Mutating a minibinder against an Actinomycetota cyclic nucleotide-binding domain-containing protein

The target was a cyclic nucleotide-binding domain-containing protein from Actinomycetota.

Target sequence: MSPRAAGATQHELSRIGLLATLPGATLARLAENMVREDIPAGAGVVSEGDEGDRFYVVLSGMFSVTQETRGAQGVLRPGDYFGEVALAMHIPRTASVRALTPATVASCDEATFNEYIRPLFADDG

Starting minibinder sequence: MIRRKAEYLSEFESLVEELEEAGMTPEEIDDFFTLLFEDFEKDFDDPEDFLNFLYKEVQEFLAEIKEQ

Modelled complex:
């Protein structure tokens, strides 16, 4: 399938701080395995307590991060990422993330996360 | 501390004008403020701290969309 129909671009991913150390060829392959999605304002992308199997990066717009017991934890902007904790630690989502504005994300499945993203976190605990 | 709606309107009017000038529609702006209140207001004991947070976050968002 043509990667230019649905994915992220290498340039967009190079702006994500977590991914900045990846070689360009590696970023290109990661970009081809990501899915771009437009998110309406108010729509939730991940919900605390749910099973999670995708990793997300923010391409545009603004999101809130909230937890039931700890309250609001902050906001996410272009260049930020989320959804990694559930995948890295094999636990349910630890926070809810929803769009505060119309927004765009790119996401990948757990297999892609394991190949490209998990090694970047140093601690496999 | 409880604040009246009228005291907040002047601050919000200025932010709304800037958001419109940056290209947001009235519906998008209404959603933005509504969602910020829903998600964040309850976590501040002092309403002034919430308003300062809101001002800061909206100003940072404005800066980002103007930097496009």
């Amino acid at each position: 399938m043509s990667p230019r129909a649905a994915g992220a671009t290498q340039h967009e991913l190079s702006r994500i701080g977590l991914l900045a150390t990846l070689p360009g060829a590696t970023l290109a392959r990661l970009a081809e395995n990501m899915v771009r999605e437009d998110i309406p304002a108010g729509a939730g992308v991940v919900s605390e307590g749910d099973e999670g199997d995708r990793f997300y990066v923010v391409l545009s717009g603004m999101f809130s991060v909230t937890q039931e017991t700890r309250g609001a934890q902050g906001v996410l902007r272009p260049g930020d990422y989320f959804g990694e904790v559930a995948l890295a630690m094999h636990i349910p989502r630890t926070a809810s993330v929803r769009a505060l504005t119309p927004a765009t994300v790119a996401s990948c499945d757990e297999a892609t996360f394991n190949e490209y993203i998990r090694p970047l976190f140093a601690d496999d605990g | 501390m409880i604040r009246r709606k009228a005291e907040y309107l002047s601050e919000f009017e200025s932010l709304v004008e800037e958001l419109e000038e940056a290209g947001m529609t009235p519906e998008e702006i209404d959603d933005f403020f509504t969602l910020l209140f829903e998600d964040f207001e309850k976590d501040f004991d002092d309403p002034e701290d919430f308003l300062n947070f809101l001002y800061k976050e909206v100003q940072e968002f404005l800066a980002e969309i103007k930097e496009q």

All structures and outcomes below were computed, not measured.

The first candidate was F40M/F61S/E64W, which on this prediction would make binding much weaker. No reliable bound arrangement emerged. In the starting binder, F40 on helix 2 lay against target S64, A72, G74 and V75, and F61 on helix 3 against target M62 and T101, while E64 only grazed target R77 and P78. Removing two well-packed aromatic rings was a plausible cause, though no single mutation could be blamed. The starting design remained the parent, meaning the best design so far.

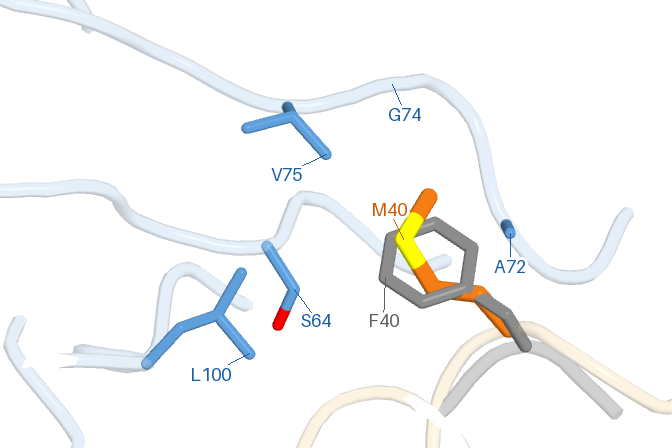
Binder F40M beside target S64, A72, G74, V75 and L100, with the old side chain gray, the new one orange and target residues blue. Here and below, any dashes link polar atoms that lie close in one sampled model; the description keeps to bonds found in a majority of the models.

With E57K, predicted engagement of the target waned sharply, and the binder could not be placed with confidence. In the parent, E57 on helix 3 rested on target V75 and formed a salt bridge with target R77. A lysine there would put a positive charge beside that arginine, probably turning attraction into repulsion. The mutation was dropped.

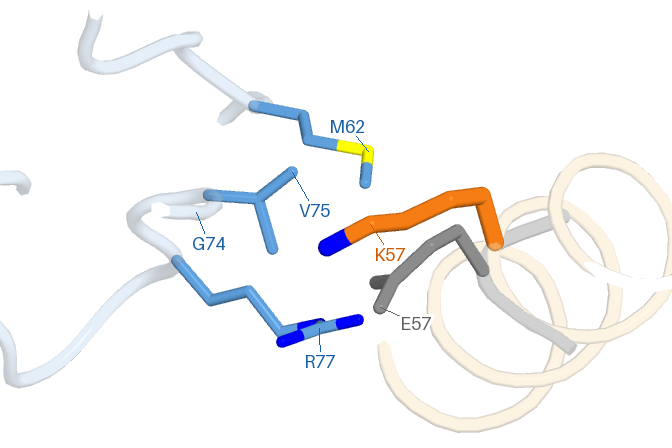
Binder E57K, laid onto the parent's pose, with target M62, G74, V75 and R77.

It seemed that E64D left predicted affinity higher. On binder helix 3, the glutamate had only brushed target R77 and P78, whereas the aspartate settled against P78. Aspartate keeps the negative charge with one less methylene, so the shorter, less flexible side chain may simply have fitted this target loop better. The E64D design became the parent.

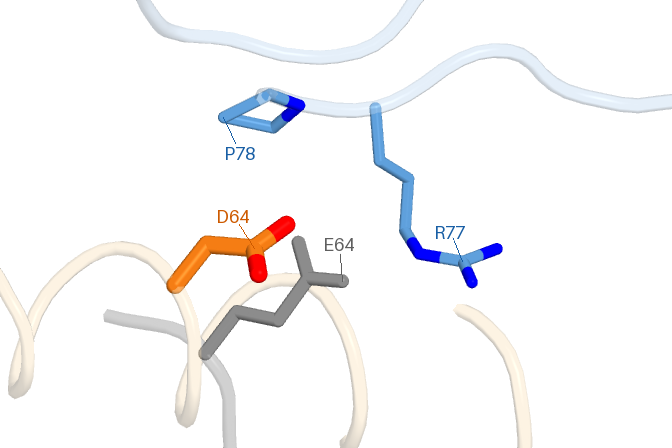
Binder E64D with target R77 and P78.

M24H/E60Y/F61R made modelled binding much weaker. Binder E60 had been salt-bridged to target R77, and F61 had covered target G61, M62 and T101, but neither replacement held a lasting contact. The binder shifted, bringing its loop residue H24 onto target T101, its E18 and L19 onto target M62, and E18 into a salt bridge with target R77. Meanwhile binder D43, E57 and D64 came away from target A72, V75 and P78, respectively. A charged arginine on a largely nonpolar patch may have driven the move. The parent was kept.

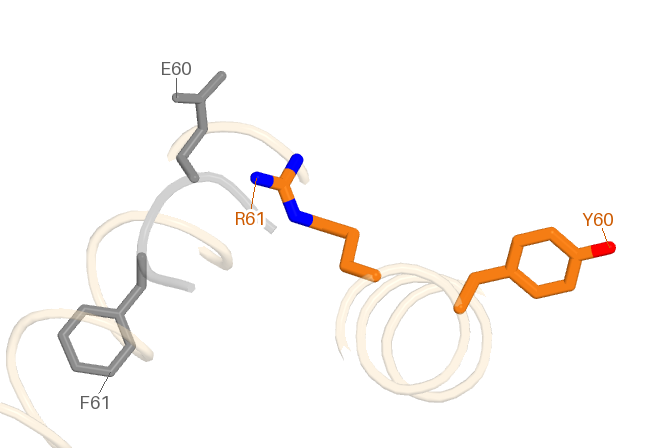
Binder F61R and E60Y, with the parent laid onto the new pose.

Taken on its own, E28D appeared roughly neutral for predicted binding and was not adopted. Both acids, on binder helix 2, leaned on target P102. That contact involved no charge pairing and apparently did not need the extra reach of glutamate.

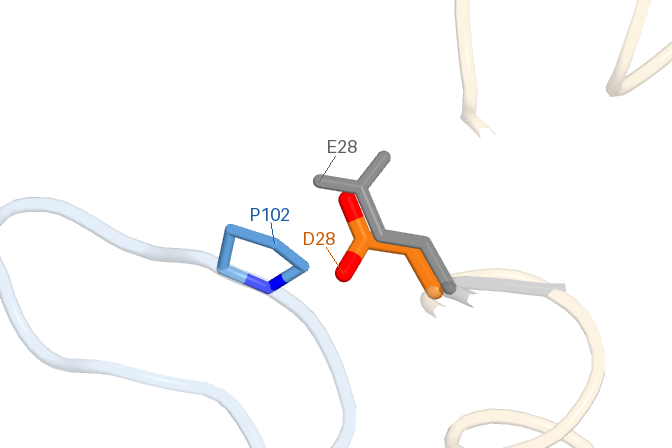
Binder E28D with target P102.

L36M/E38Y/F61N was predicted to make binding much weaker, and it gave no trustworthy complex. In the parent, L36 skimmed target L100, E38 formed a salt bridge with target R98, and F61 sat on target G61, M62 and T101. The candidate thus removed a charge partner from helix 2 and put a small polar amide in place of a hydrophobic ring on helix 3. Either could have been costly, and the parent stood.

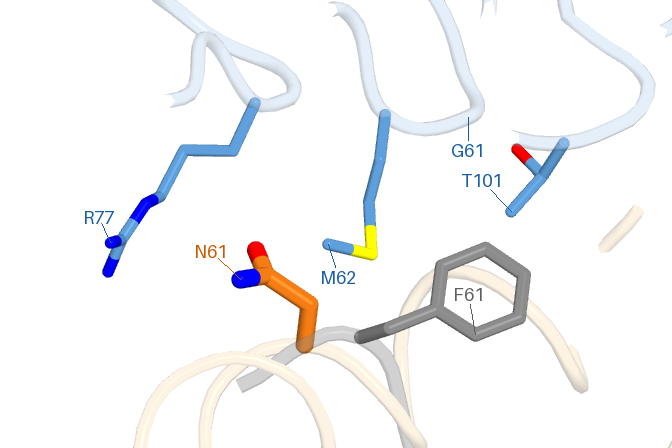
Binder F61N with target G61, M62, R77 and T101.

For the E57Y variant, computed engagement of the target persisted about unchanged, so the parent stayed. Binder E57 lay against target V75, by now without its earlier salt bridge, and tyrosine kept that packing. Set beside E57K, this suggested that the position did not require an acid, and that lysine's positive charge had been the likelier problem.

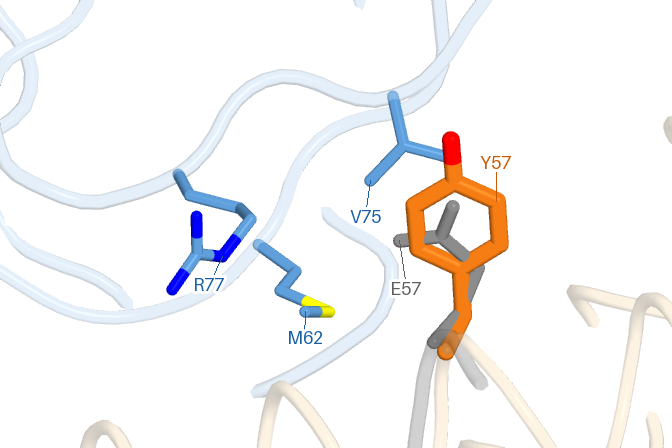
Binder E57Y with target M62, V75 and R77.

E57H/E60Y/F61L, all on binder helix 3, seemed to leave predicted affinity higher. H57 stayed on target V75, Y60 lay along target R77 without the former salt bridge, and L61 held target M62 and T101 but no longer reached G61. Binder D43 also lost its packing against target A72. Unlike the serine, arginine and asparagine tried earlier, leucine kept position 61 hydrophobic, which probably suited the target methionine. E60Y had also been in a candidate that fared badly, so its context evidently mattered. None could be credited alone, and all three mutations entered the parent.

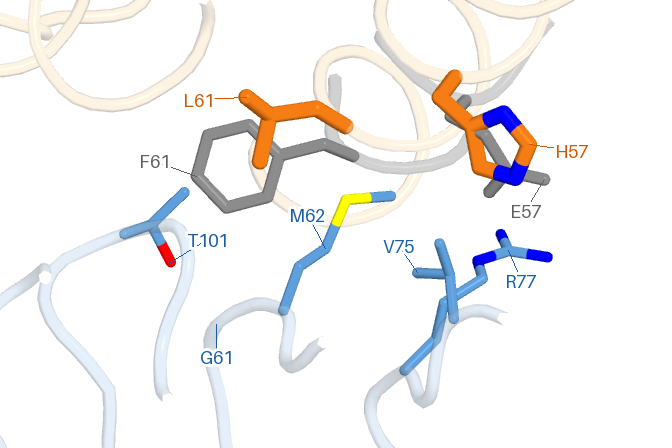
Binder F61L and E57H with target G61, M62, V75, R77 and T101.

D39Q/E67L/Q68L made computed binding much weaker and was discarded. Binder D39, on helix 2, had packed against target S64 and T66, hydrogen-bonded to S64 and paired with target R98. Glutamine preserved only the hydrogen bond. At the binder's C-terminal end, E67L gave up a salt bridge with target R15, and Q68L lost faint contacts with target L59, S60 and P78. Taking acidic partners from two target arginines was a likely explanation, although the effects could not be separated.

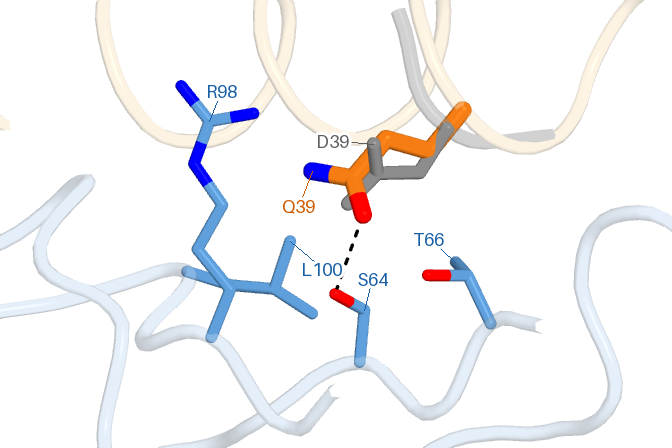
Binder D39Q with target S64, T66, R98 and L100.

Taken together, L36M/V58A/I65L appeared to favor binding in the prediction. On binder helix 2, M36 rested on target L100 just as the parent's leucine had, while positions 58 and 65 on helix 3 had no persistent target contact before or after. The contacts did not explain the gain, though a subtle change in how the binder's helices packed was conceivable. All three mutations were carried forward.

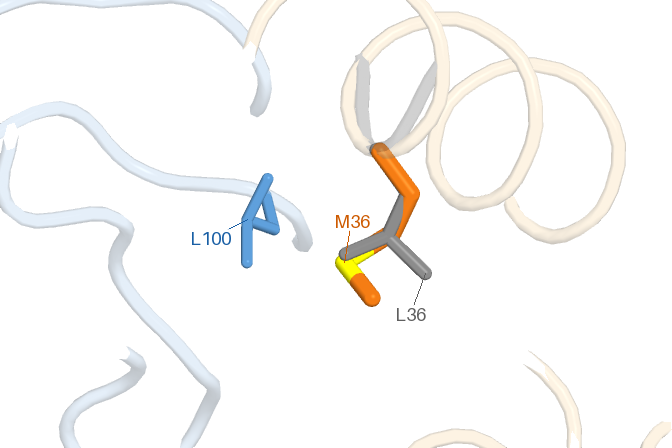
Binder L36M with target L100.

On this prediction, E28D/T34K/D43A would make binding little different. Along binder helix 2, D28 stayed on target P102 and position 34 remained off the interface. Binder D43 had lain against target G71 and A72 and hydrogen-bonded to the A72 backbone, whereas alanine merely grazed A72. That hydrogen bond therefore looked dispensable, unless the other mutations compensated for it. The parent was retained.

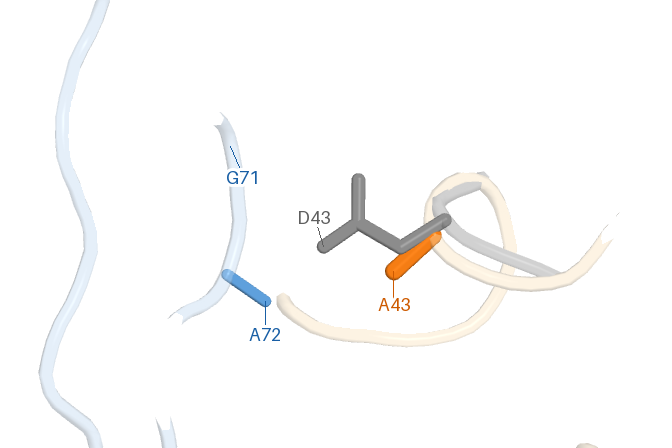
Binder D43A with target G71 and A72.

With D30S, modelled engagement of the target waned greatly, and no dependable binding mode was found. D30, on binder helix 2, had made no consistent contact with the target, so the interface offered no explanation. Effects on the helix or on longer-range electrostatics were only guesses. The parent kept its aspartate.

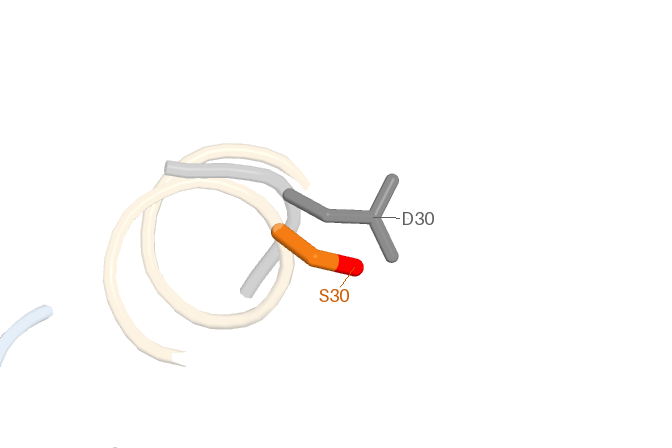
Binder D30S, with the variant laid onto the parent's pose.

It seemed that F53Y left expected affinity about where it was. The phenylalanine on binder helix 3 just reached target V75, and the tyrosine brushed both G74 and V75. An added hydroxyl at this fringe of the interface apparently offered little, and the mutation was not kept.

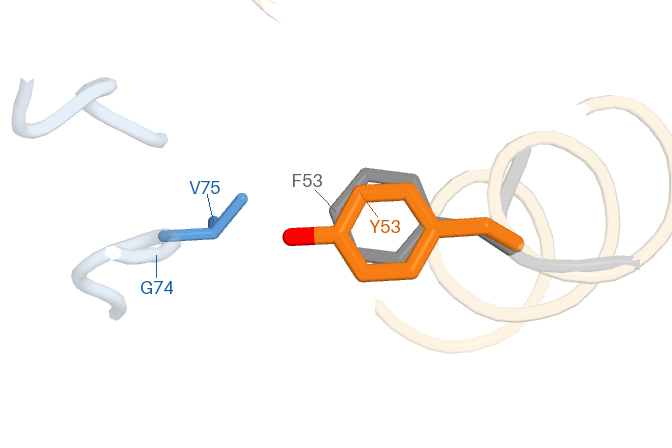
Binder F53Y with target G74 and V75.

E38Q made predicted binding much weaker. The salt bridge from binder E38, on helix 2, to target R98 became a hydrogen bond. Glutamine is almost the same size and shape as glutamate but is uncharged, so this single mutation was the cleanest sign that R98 called for a negative partner here, with a merely polar one falling short. E38 stayed in the parent.

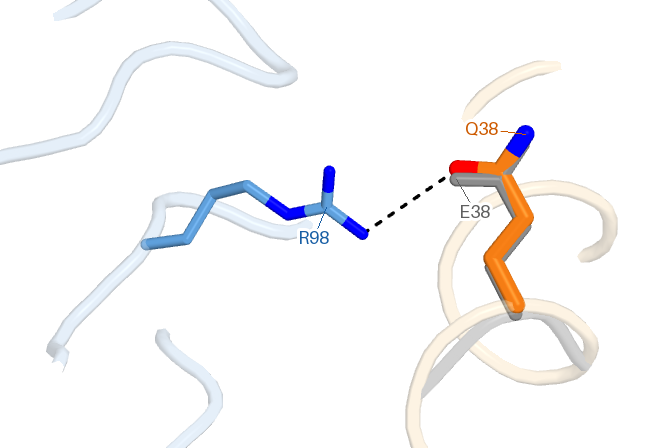
Binder E38Q with target R98.

By itself, D31T appeared close to neutral for modelled binding and was left out. Either side chain on binder helix 2 made only glancing contact with target A41 and L100, and binder L35 lost its packing on A41 at no evident cost. Since this mutation removed an acid right next to binder D30, overall charge alone was unlikely to explain the D30S result.

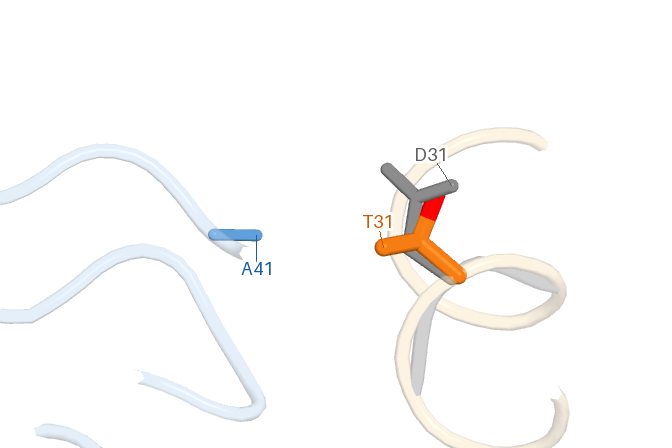
Binder D31T with target A41.

F12E/K42S/L62I was predicted to make binding much weaker. None of these positions, on binder helices 1, 2 and 3 respectively, held a stable target contact before or after. Even so, binder F32 came off target M62 and binder D64 came off target P78. The damage was presumably indirect, perhaps because a charge in place of F12 disturbed the binder's hydrophobic core. The parent was unchanged.

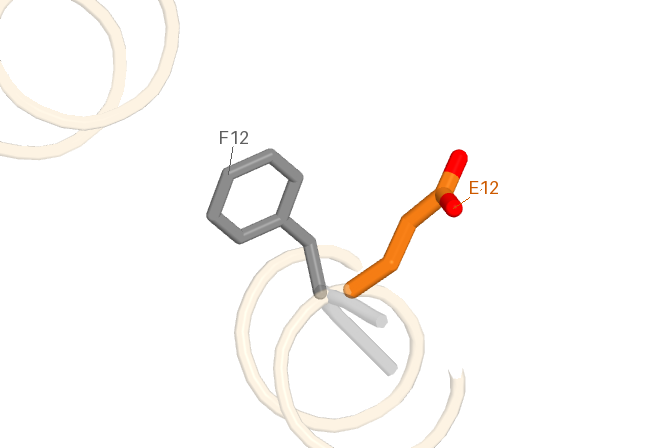
The F12E mutation in the binder.

For the L51V variant, predicted engagement of the target persisted much as before. Neither residue at this position on binder helix 3 made sustained contact with the target, and the smaller hydrophobic side chain seemed to be tolerated without benefit. The parent kept leucine.

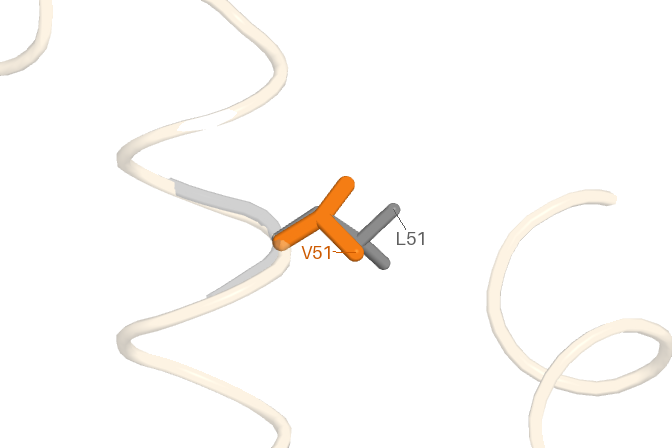
The L51V mutation in the binder.

It seemed that F40V/H57M/Q68S left computed affinity far lower, with no convincing placement on the target. In the parent, F40 spanned target S64, A72, G74 and V75, H57 lay on V75, and the terminal Q68 lightly touched target S60. Valine was probably too small to cover the surface under the ring. Both candidates that replaced F40 fared badly, but each carried other mutations, so its importance remained an inference. These mutations were dropped.

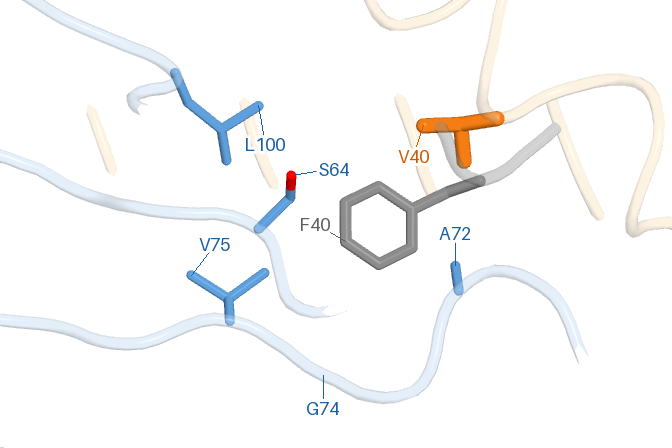
Binder F40V with target S64, A72, G74, V75 and L100.

The best design overall carried L36M/E57H/V58A/E60Y/F61L/E64D/I65L. It was predicted to bind far better than the starting design, and its interface was modelled with confidence.

Final minibinder sequence: MIRRKAEYLSEFESLVEELEEAGMTPEEIDDFFTLMFEDFEKDFDDPEDFLNFLYKHAQYLLADLKEQ

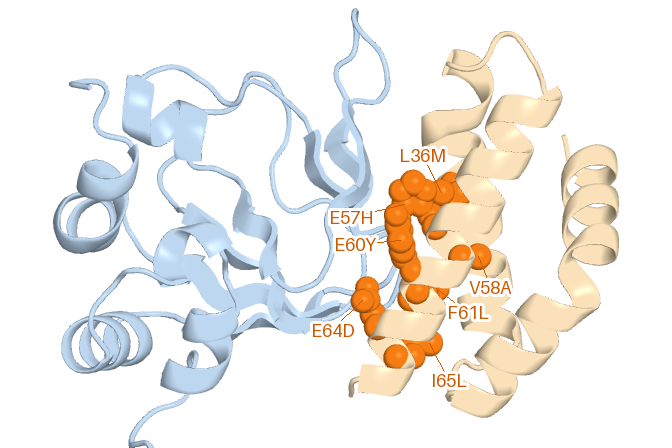
The whole final complex, with the target pale blue, the binder pale orange and the side chains that differ from the start as orange spheres.

The predictions favored a hydrophobic face on binder helices 2 and 3, bordered by acids that met the target's arginines. On helix 2, binder F32, L35 and M36 gathered around target L100, with F32 also on target M62 and T101 and L35 on target A41 and G42, although F32 and L35 were never varied. Binder F40 covered target S64, A72, G74 and V75 and seemed best left as a large aromatic. Binder E38 and D39 both paired with target R98, and the case for keeping an acid was most direct at 38.

On helix 3, the favored design had a hydrophobic leucine at 61 against target M62 and T101, and tyrosine at 60 along target R77. Binder position 57 accepted glutamate, tyrosine or histidine against target V75. Aspartate at 64, the only gain traced to a single mutation, ended up against target P78 and salt-bridged to R77, while binder E67 paired with target R15.

The predictions disfavored lysine at binder position 57 and loss of the charge at 38, along with combinations that made 61 polar or charged, replaced F40, or removed the acids at 39 and 67. The mutations tried at binder positions 28, 31, 34, 43, 51 and 53 made little difference. Lying outside the interface did not make a position safe to change, however, as D30S and F12E/K42S/L62I both greatly weakened predicted binding.